Engineer: The target is a bacterial DUF433 domain-containing protein: MLFTRQCAVRESEVESMAQRTVLRLGQHVVSDPEICGGSPTVAGTRVPVRVISGWWKAGMTLDEIMDGYPHLKPEQVTAALTYYFENREEIEREIEANSEAQWRRLTPVVEVVA

The starting design is an antibody Fv: VH: QVQLQESGPGLVKPSETLSLTCTVSGGSINSDYFEWGWIRQPPGKGLEWIGSIYGSGITYYNPSLKSRVTISVDTSKNQFSLKMNSMTAADTAVYYCARIMYAIGPDDTPSYRHIFYYWGQGTLVTVSS VL: QSALTQPPSVSGAPGQRVAISCTGSSANIGAGNYVHWYQQLPRTAPKLLIYGSTNRRSGVPDRFSGSQSGTSASLVITGLQPEDEADYFCQSYDSSLKAAVFGTGTKVTVL

Predicted structure:
């Protein structure tokens, strides 16, 4: 459940010297084809806009979202939400696609990694 | 803002079943985003995690209590519940419900787990004849 | 009994520094599991202060800080205030017990 809300590192793309284009989609929001399949993310992180938006939709306050992402600054979280509000149809499609895949694919336990 | 409130009997006879309900307000438990837990604290002692449930119905139990504990969710009432069989005097405690959080570490994975973020006010359950 | 051991009490005068240890084992803190800290004022529910060993919950003052090393963790309160008088519990996950586990608790007294 929790594991699939975050995107995994794409190991097979690490050694590629192929040029890629990181698109700036808004303040603190980018699309990098090497990160989350190009989904909008917070720049410099692997945190997708769809995940932050999902927590907000589920009723989390800004303080709760900030506590869920202690390495992010307030301007990064609010920028992700701003992108979501400006691009609702796009992000809603991503939320739905990842929500269904999540519950069908996972066992409910994510072991703590030492 | 999410708030949690425990309800149920304050007195239970030995060998009987405890039944507690946690009512959630200011948010929905019919979501896969939140884990909901039960914790107890015997008078003057420390805290013990009993178990937890997701809105999907997936449950986790403290193995030391699993044989006599059932946690369930009722999405229509926005509630989740605890049943604990075969109560004894050692089960006398304040019982808390809680919303459990995870947080994302610097590697952008959910590395901070099992965080008891919101707590109800607690309800004392005394096991006595 | 408890998988996490804390001193029963610590004390300090207003403005002083106190530290609370949380000693675990290779099955919990030593397995790389993070430590969370809770403050419990008299006859109230615990409140989260620190999570992931070092992160302050939103709204918690800077005078609270946490750290983790080896099989142990520590909560430090600097600039001790009268309202800091409370019980403090550490908490982690124990991989052997497959359960969240709480420390034995420490009473902080402000002199």
């Amino acid at each position: 459940m929790l594991f699939t809300r975050q995107c995994a590192v794409r190991e097979s793309e690490v050694e590629s010297m192929a040029q890629r284009t990181v698109l700036r989609l808004g303040q603190h929001v980018v699309s990098d084809p090497e990160i989350c399949g190009g989904s909008p993310t917070v720049a410099g992180t692997r945190v997708p806009v769809r995940v932050i938006s999902g927590w907000w939709k589920a009723g989390m306050t800004l303080d709760e979202i900030m506590d869920g992402y202690p390495h992010l600054k307030p301007e990064q979280v609010t920028a992700a939400l701003t992108y979501y509000f400006e691009n609702r149809e796009e992000i809603e499609r991503e939320i739905e696609a990842n929500s269904e895949a999540q519950w069908r694919r996972l066992t409910p336990v994510v072991e703590v990694v030492a | 803002q999410v708030q949690l409130q425990e309800s149920g009997p304050g007195l239970v006879k030995p060998s009987e079943t405890l039944s507690l309900t946690c009512t959630v307000s200011g948010g929905s438990i019919n979501s896969d985003y939140f884990e909901w837990g039960w914790i107890r604290q015997p008078p003057g002692k420390g805290l013990e995690w009993i178990g937890s449930i997701y809105g999907s119905g997936i449950t986790y139990y403290n193995p030391s209590l699993k044989s006599r504990v059932t946690i369930s969710v009722d999405t229509s009432k926005n509630q989740f519940s605890l049943k604990m069989n075969s109560m004894t005097a050692a089960d006398t405690a304040v019982y808390y419900c809680a919303r459990i959080m995870y947080a994302i570490g610097p590697d952008d994975t959910p590395s901070y787990r099992h965080i008891f973020y919101y707590w109800g006010q607690g309800t004392l359950v005394t096991v006595s004849s | 009994q408890s998988a996490l051991t804390q001193p029963p009490s610590v004390s300090g005068a207003p403005g002083q520094r106190v530290a609370i240890s949380c000693t675990g084992s290779s099955a919990n803190i030593g397995a790389g599991n993070y430590v969370h800290w809770y403050q419990q004022l008299p006859r109230t529910a615990p409140k989260l202060l620190i999570y992931g060993s070092t992160n302050r919950r939103s709204g918690v003052p800077d005078r609270f800080s946490g750290s983790q090393s080896g099989t142990s963790a520590s909560l430090v309160i600097t600039g001790l205030q009268p309202e800091d008088e409370a019980d403090y519990f550490c908490q982690s996950y124990d991989s052997s017990l497959k359960a969240a586990v709480f420390g034995t608790g420490t009473k902080v007294t402000v002199l």

How does it sit?

Analyst: Every structure and outcome here is computed, and none of these binders has been made or tested. Binder residues carry HC or LC for heavy or light chain, numbered sequentially along each; the rest are the target's.

CDR-H3 supplies much of the interface: HC R99 forms a salt bridge with E64, HC Y117 and HC Y118 hydrogen-bond to D67 and E64 respectively, and HC I104 pairs backbones with G68. CDR-H1 covers W55, A58 and M60, while the LC meets D63, D67 and P70.

Engineer: HC F34 rests on M60. Is HC F34Y likely to strengthen binding?

Analyst: No, it probably weakens it. The tyrosine reaches W55 as well as M60, but the pose shifts. This hydrophobic patch may accommodate a hydroxyl poorly.

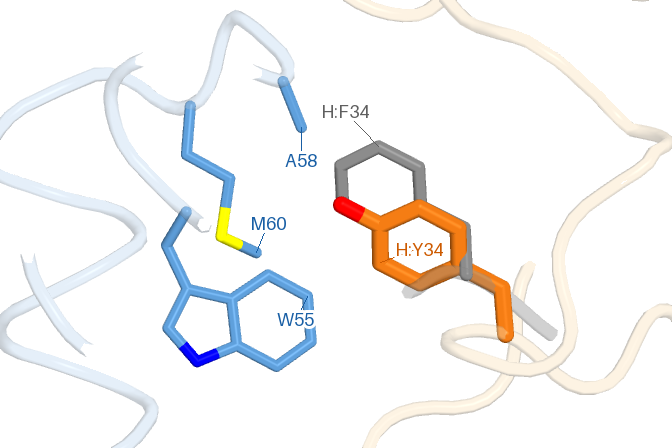
HC F34Y beside W55, A58 and M60, with the old side chain gray, the new orange and target residues blue. Here and below, any dashes link polar atoms that lie close in one sampled model; some don't hold up in repeat predictions, and the text doesn't count them.

Engineer: HC Y117 lies against E64 and D67, and LC G32 grazes V113 and A114. Is binding preserved with HC Y117K and LC G32Y?

Analyst: No, it is predicted to fall sharply, and no reliable pose emerges. Lysine might suit the acidic surface yet fail to replace the ring's packing, though either change could be responsible.

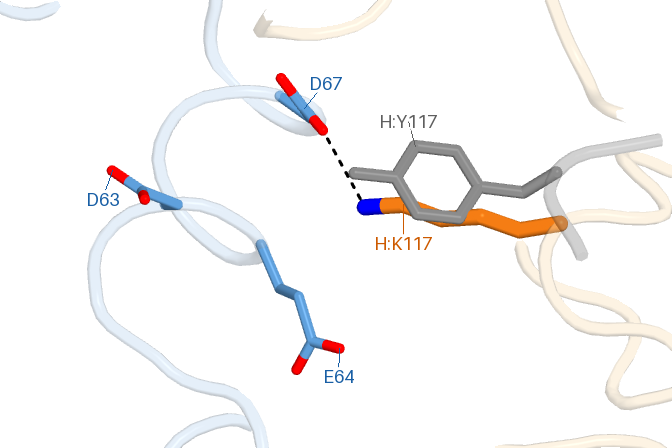
HC Y117K with target D63, E64 and D67.

Engineer: HC D32 touches M1, and HC G105 brushes H71. How do HC D32E and HC G105N alter the interaction?

Analyst: The modelled interaction is greatly diminished, with no dependable placement. The loop may need glycine's backbone freedom, but that change isn't isolated.

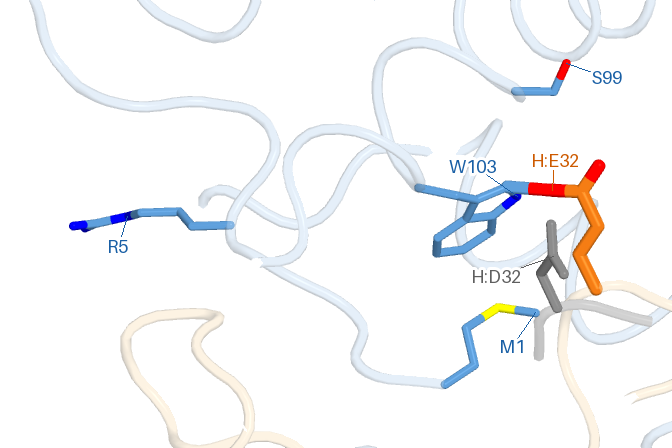
HC D32E with target M1, R5, S99 and W103.

Engineer: Framework residue LC Y51 contacts D67 and P70, hydrogen-bonding to the D67 backbone. What is your estimate for LC Y51E together with HC F34S, at the M60 contact?

Analyst: They likely impair binding severely, and the pose is uncertain. Two aromatic contacts are removed at once, and glutamate may also repel D67.

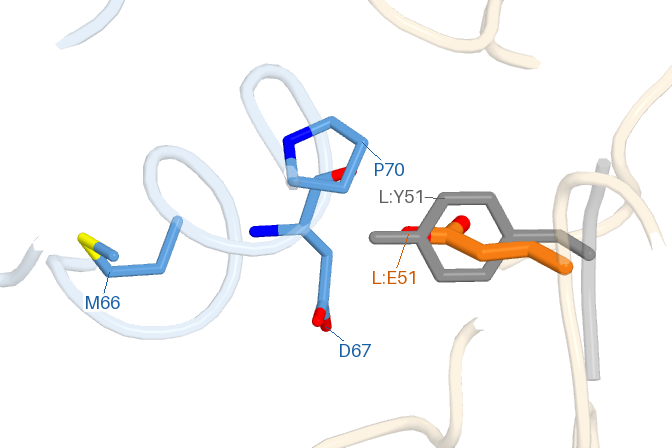
LC Y51E, laid onto the earlier pose, with target M66, D67 and P70.

Engineer: HC Y102 skims L2, W55 and G68, while HC I104 sits against Q6 and Y69. Are HC Y102W and HC I104L likely to strengthen binding?

Analyst: No, they probably weaken it greatly. The tryptophan meets M1, the leucine keeps Y69 and the G68 bond but loses Q6, and LC Y93 gains V113. These contacts don't explain so large a drop.

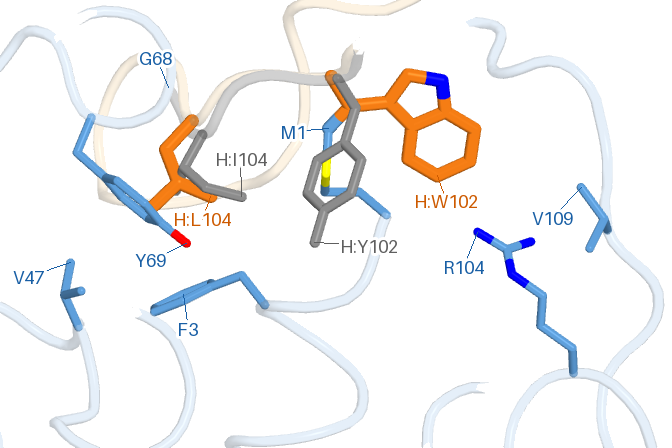
HC I104L and HC Y102W with target M1, F3, G68 and Y69.

Engineer: HC Y54 in CDR-H2 leans on M1. Is binding preserved in the HC Y54I mutant?

Analyst: Yes, essentially preserved in the prediction. The pose shifts and isoleucine finds no lasting contact, so touching M1 here seems dispensable. The starting sequence remains the working design.

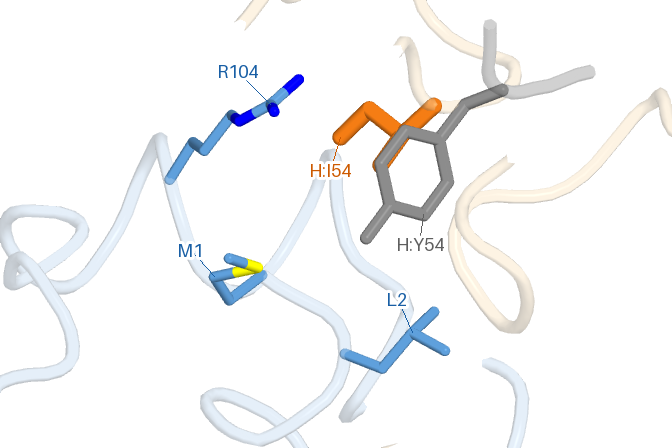
HC Y54I with target M1, L2 and R104.

Engineer: LC N55 in CDR-L2 touches P70. How does LC N55Y, paired with HC Y54F at that M1 contact, alter the interaction?

Analyst: The predicted interaction is enhanced, and this becomes the working design. In a shifted pose, HC F54 has no stable contact and LC Y55 lies on P70. Aromatic rings often pack well against proline, which may explain the gain, though neither change appears alone.

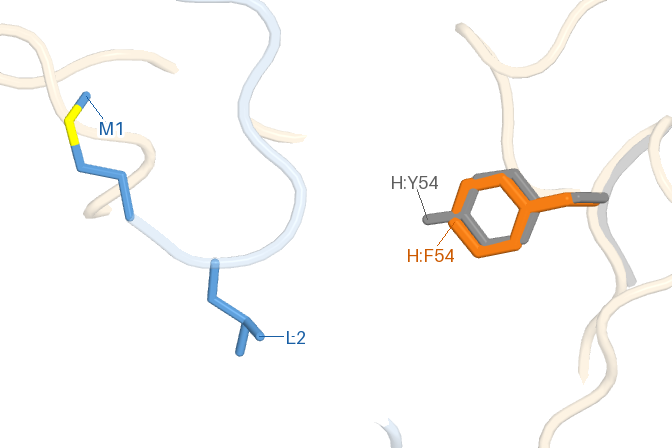
HC Y54F with target M1 and L2.

Engineer: HC Y102 now rests on W55, and LC Y51 still holds D67 and P70. Would HC Y102Q with LC Y51R improve, impair or maintain binding?

Analyst: Likely impair it badly. No convincing pose is found, perhaps because both changes remove aromatic packing.

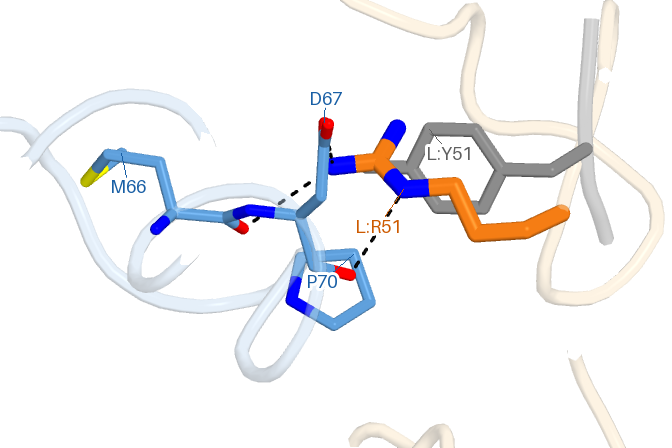
LC Y51R with target M66, D67 and P70.

Engineer: HC D32 now bonds to R5 through its backbone and sits against the like-charged E100. Is HC D32Y, with LC Y51R again, likely to strengthen binding?

Analyst: No, it probably weakens it greatly. HC Y32 meets E100 and W103, and LC R51 forms a salt bridge with D67. But the pose shifts, the hydrogen bonds from LC Y51 and LC S58 to D67 vanish, and HC Y102 leaves W55. Complementary charge may be a poor substitute for that network, though the two changes can't be separated.

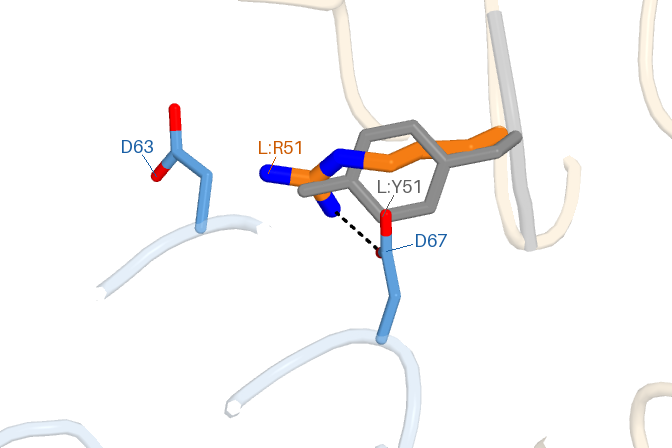
LC Y51R with target D63 and D67, the old binder laid onto the new pose.

Engineer: HC F34 now covers A58 and M60, and LC R57 just reaches D67. Is binding preserved with HC F34L and LC R57T?

Analyst: No, predicted binding is reduced. LC T57 still grazes D67, but the pose moves, HC L34 touches W55 instead, and HC Y33 loses A58. Phenylalanine may fit this patch best, although the LC change could contribute.

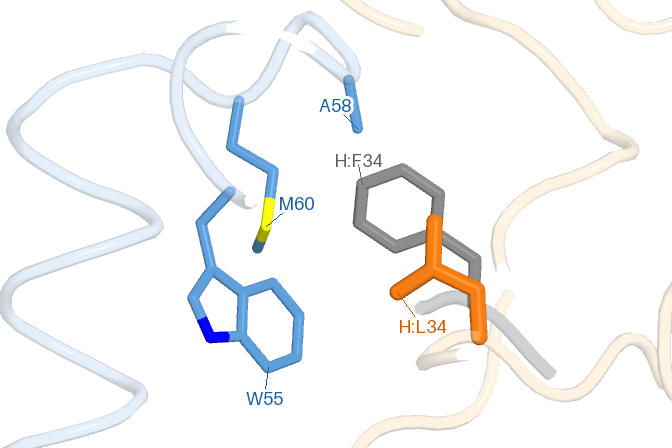
HC F34L with target W55, A58 and M60.

Engineer: HC Y33 spans R5, G54, W55 and A58. How does HC Y33L alter the interaction?

Analyst: It leaves the computed interaction about the same and isn't carried forward. Leucine keeps only W55, while LC Y93 gains a hydrogen bond to the A114 backbone. Covering W55 may suffice, or the new bond may compensate.

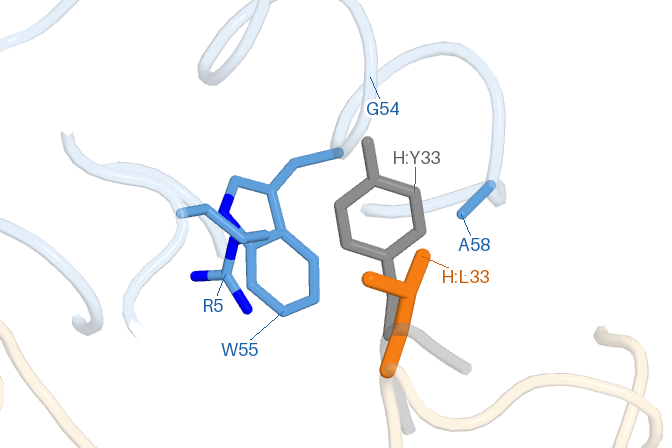
HC Y33L with target R5, G54, W55 and A58.

Engineer: HC I104 now contacts Q6, Y69 and H71, with backbone bonds to G68 and H71. What is your estimate for HC I104F?

Analyst: It likely improves binding, and joins the working design. Both backbone bonds survive, and the ring reaches W55, Y69, R105 and L106. As the pose shifts, HC D32, HC Y33 and HC F54 gain W103, Q102 and L106 respectively, while HC Y102 loses W55 and HC D108 loses R46. The larger ring seems to bridge the W55 patch and the helix bearing L106.

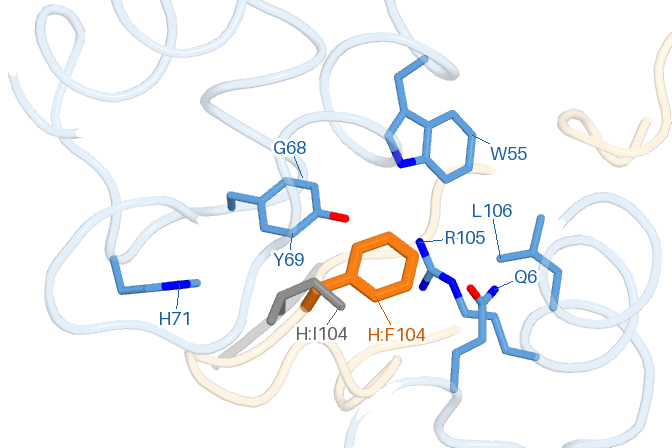
HC I104F with target W55, G68, Y69, H71, R105 and L106.

Engineer: Neither HC S56 in CDR-H2 nor HC S111 in CDR-H3 consistently touches the target. Are HC S56N and HC S111R likely to strengthen binding?

Analyst: Yes, likely, and both are kept. HC N56 only brushes W103 and HC R111 has no regular partner, but HC F54 gains W103 and HC Y60 gains T107. The benefit may be indirect, through loop positioning, and could come from either change.

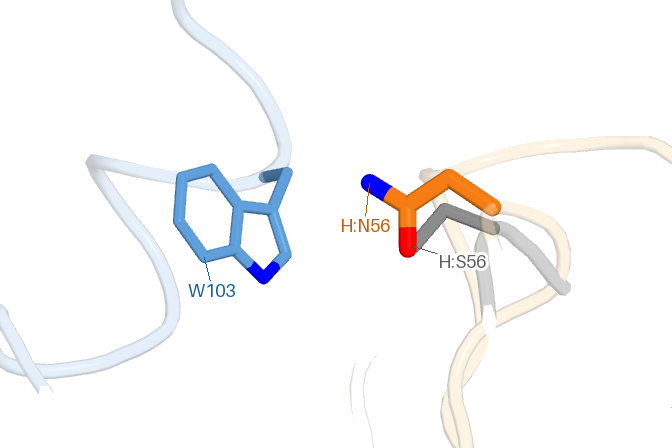
HC S56N with target W103.

Engineer: HC F104 sits among W55, Y69, R105 and L106, and HC Y117 still meets E64 and D67. Is binding preserved with HC F104P and HC Y117I?

Analyst: No, it is expected to drop steeply, and no trustworthy pose remains. Proline lacks a backbone NH, which may break the G68 pairing, and isoleucine's side chain cannot hydrogen-bond to D67. Either loss could matter.

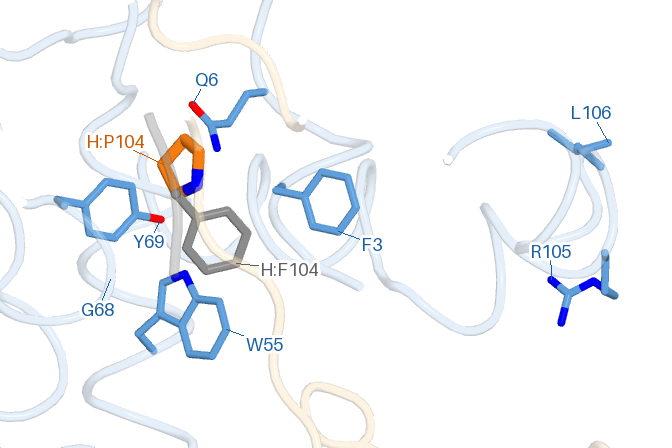
HC F104P with target W55, G68, Y69, R105 and L106.

Engineer: Which design comes out best overall?

Analyst: The one carrying HC Y54F, HC S56N, HC I104F, HC S111R and LC N55Y. It is predicted to bind far better than the start, with a confidently modelled interface: VH: QVQLQESGPGLVKPSETLSLTCTVSGGSINSDYFEWGWIRQPPGKGLEWIGSIFGNGITYYNPSLKSRVTISVDTSKNQFSLKMNSMTAADTAVYYCARIMYAFGPDDTPRYRHIFYYWGQGTLVTVSS VL: QSALTQPPSVSGAPGQRVAISCTGSSANIGAGNYVHWYQQLPRTAPKLLIYGSTYRRSGVPDRFSGSQSGTSASLVITGLQPEDEADYFCQSYDSSLKAAVFGTGTKVTVL

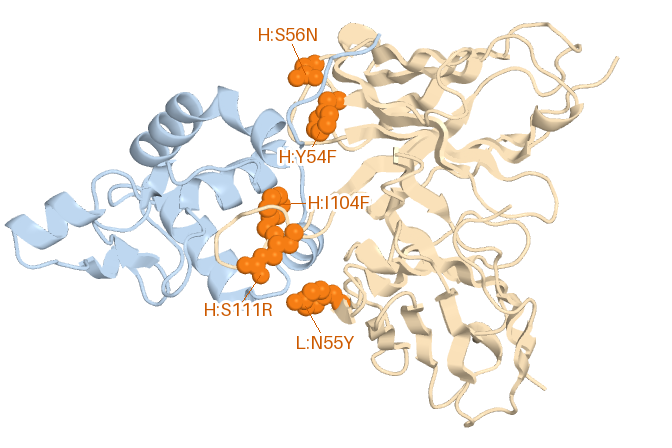
The final complex, target pale blue and binder pale orange, with side chains that differ from the start as orange spheres.

Engineer: What does this target want from a binder?

Analyst: The predictions favor phenylalanine at HC 104, reaching W55, Y69 and L106 while its backbone bonds to G68 and H71, and another at HC 34 over A58 and M60. Along acidic E64 and D67, they favor keeping HC R99 and the hydrogen-bonding tyrosines HC Y117, HC Y118 and LC Y51. Rings at LC 55, on P70, and HC 54, on W103, also appear suitable, though they arrive together, and HC 33 tolerates leucine.

They disfavor a hydroxyl at HC 34 and, judging only from paired changes, charge at LC 51, proline at HC 104, and replacing HC Y102, HC G105 or HC Y117.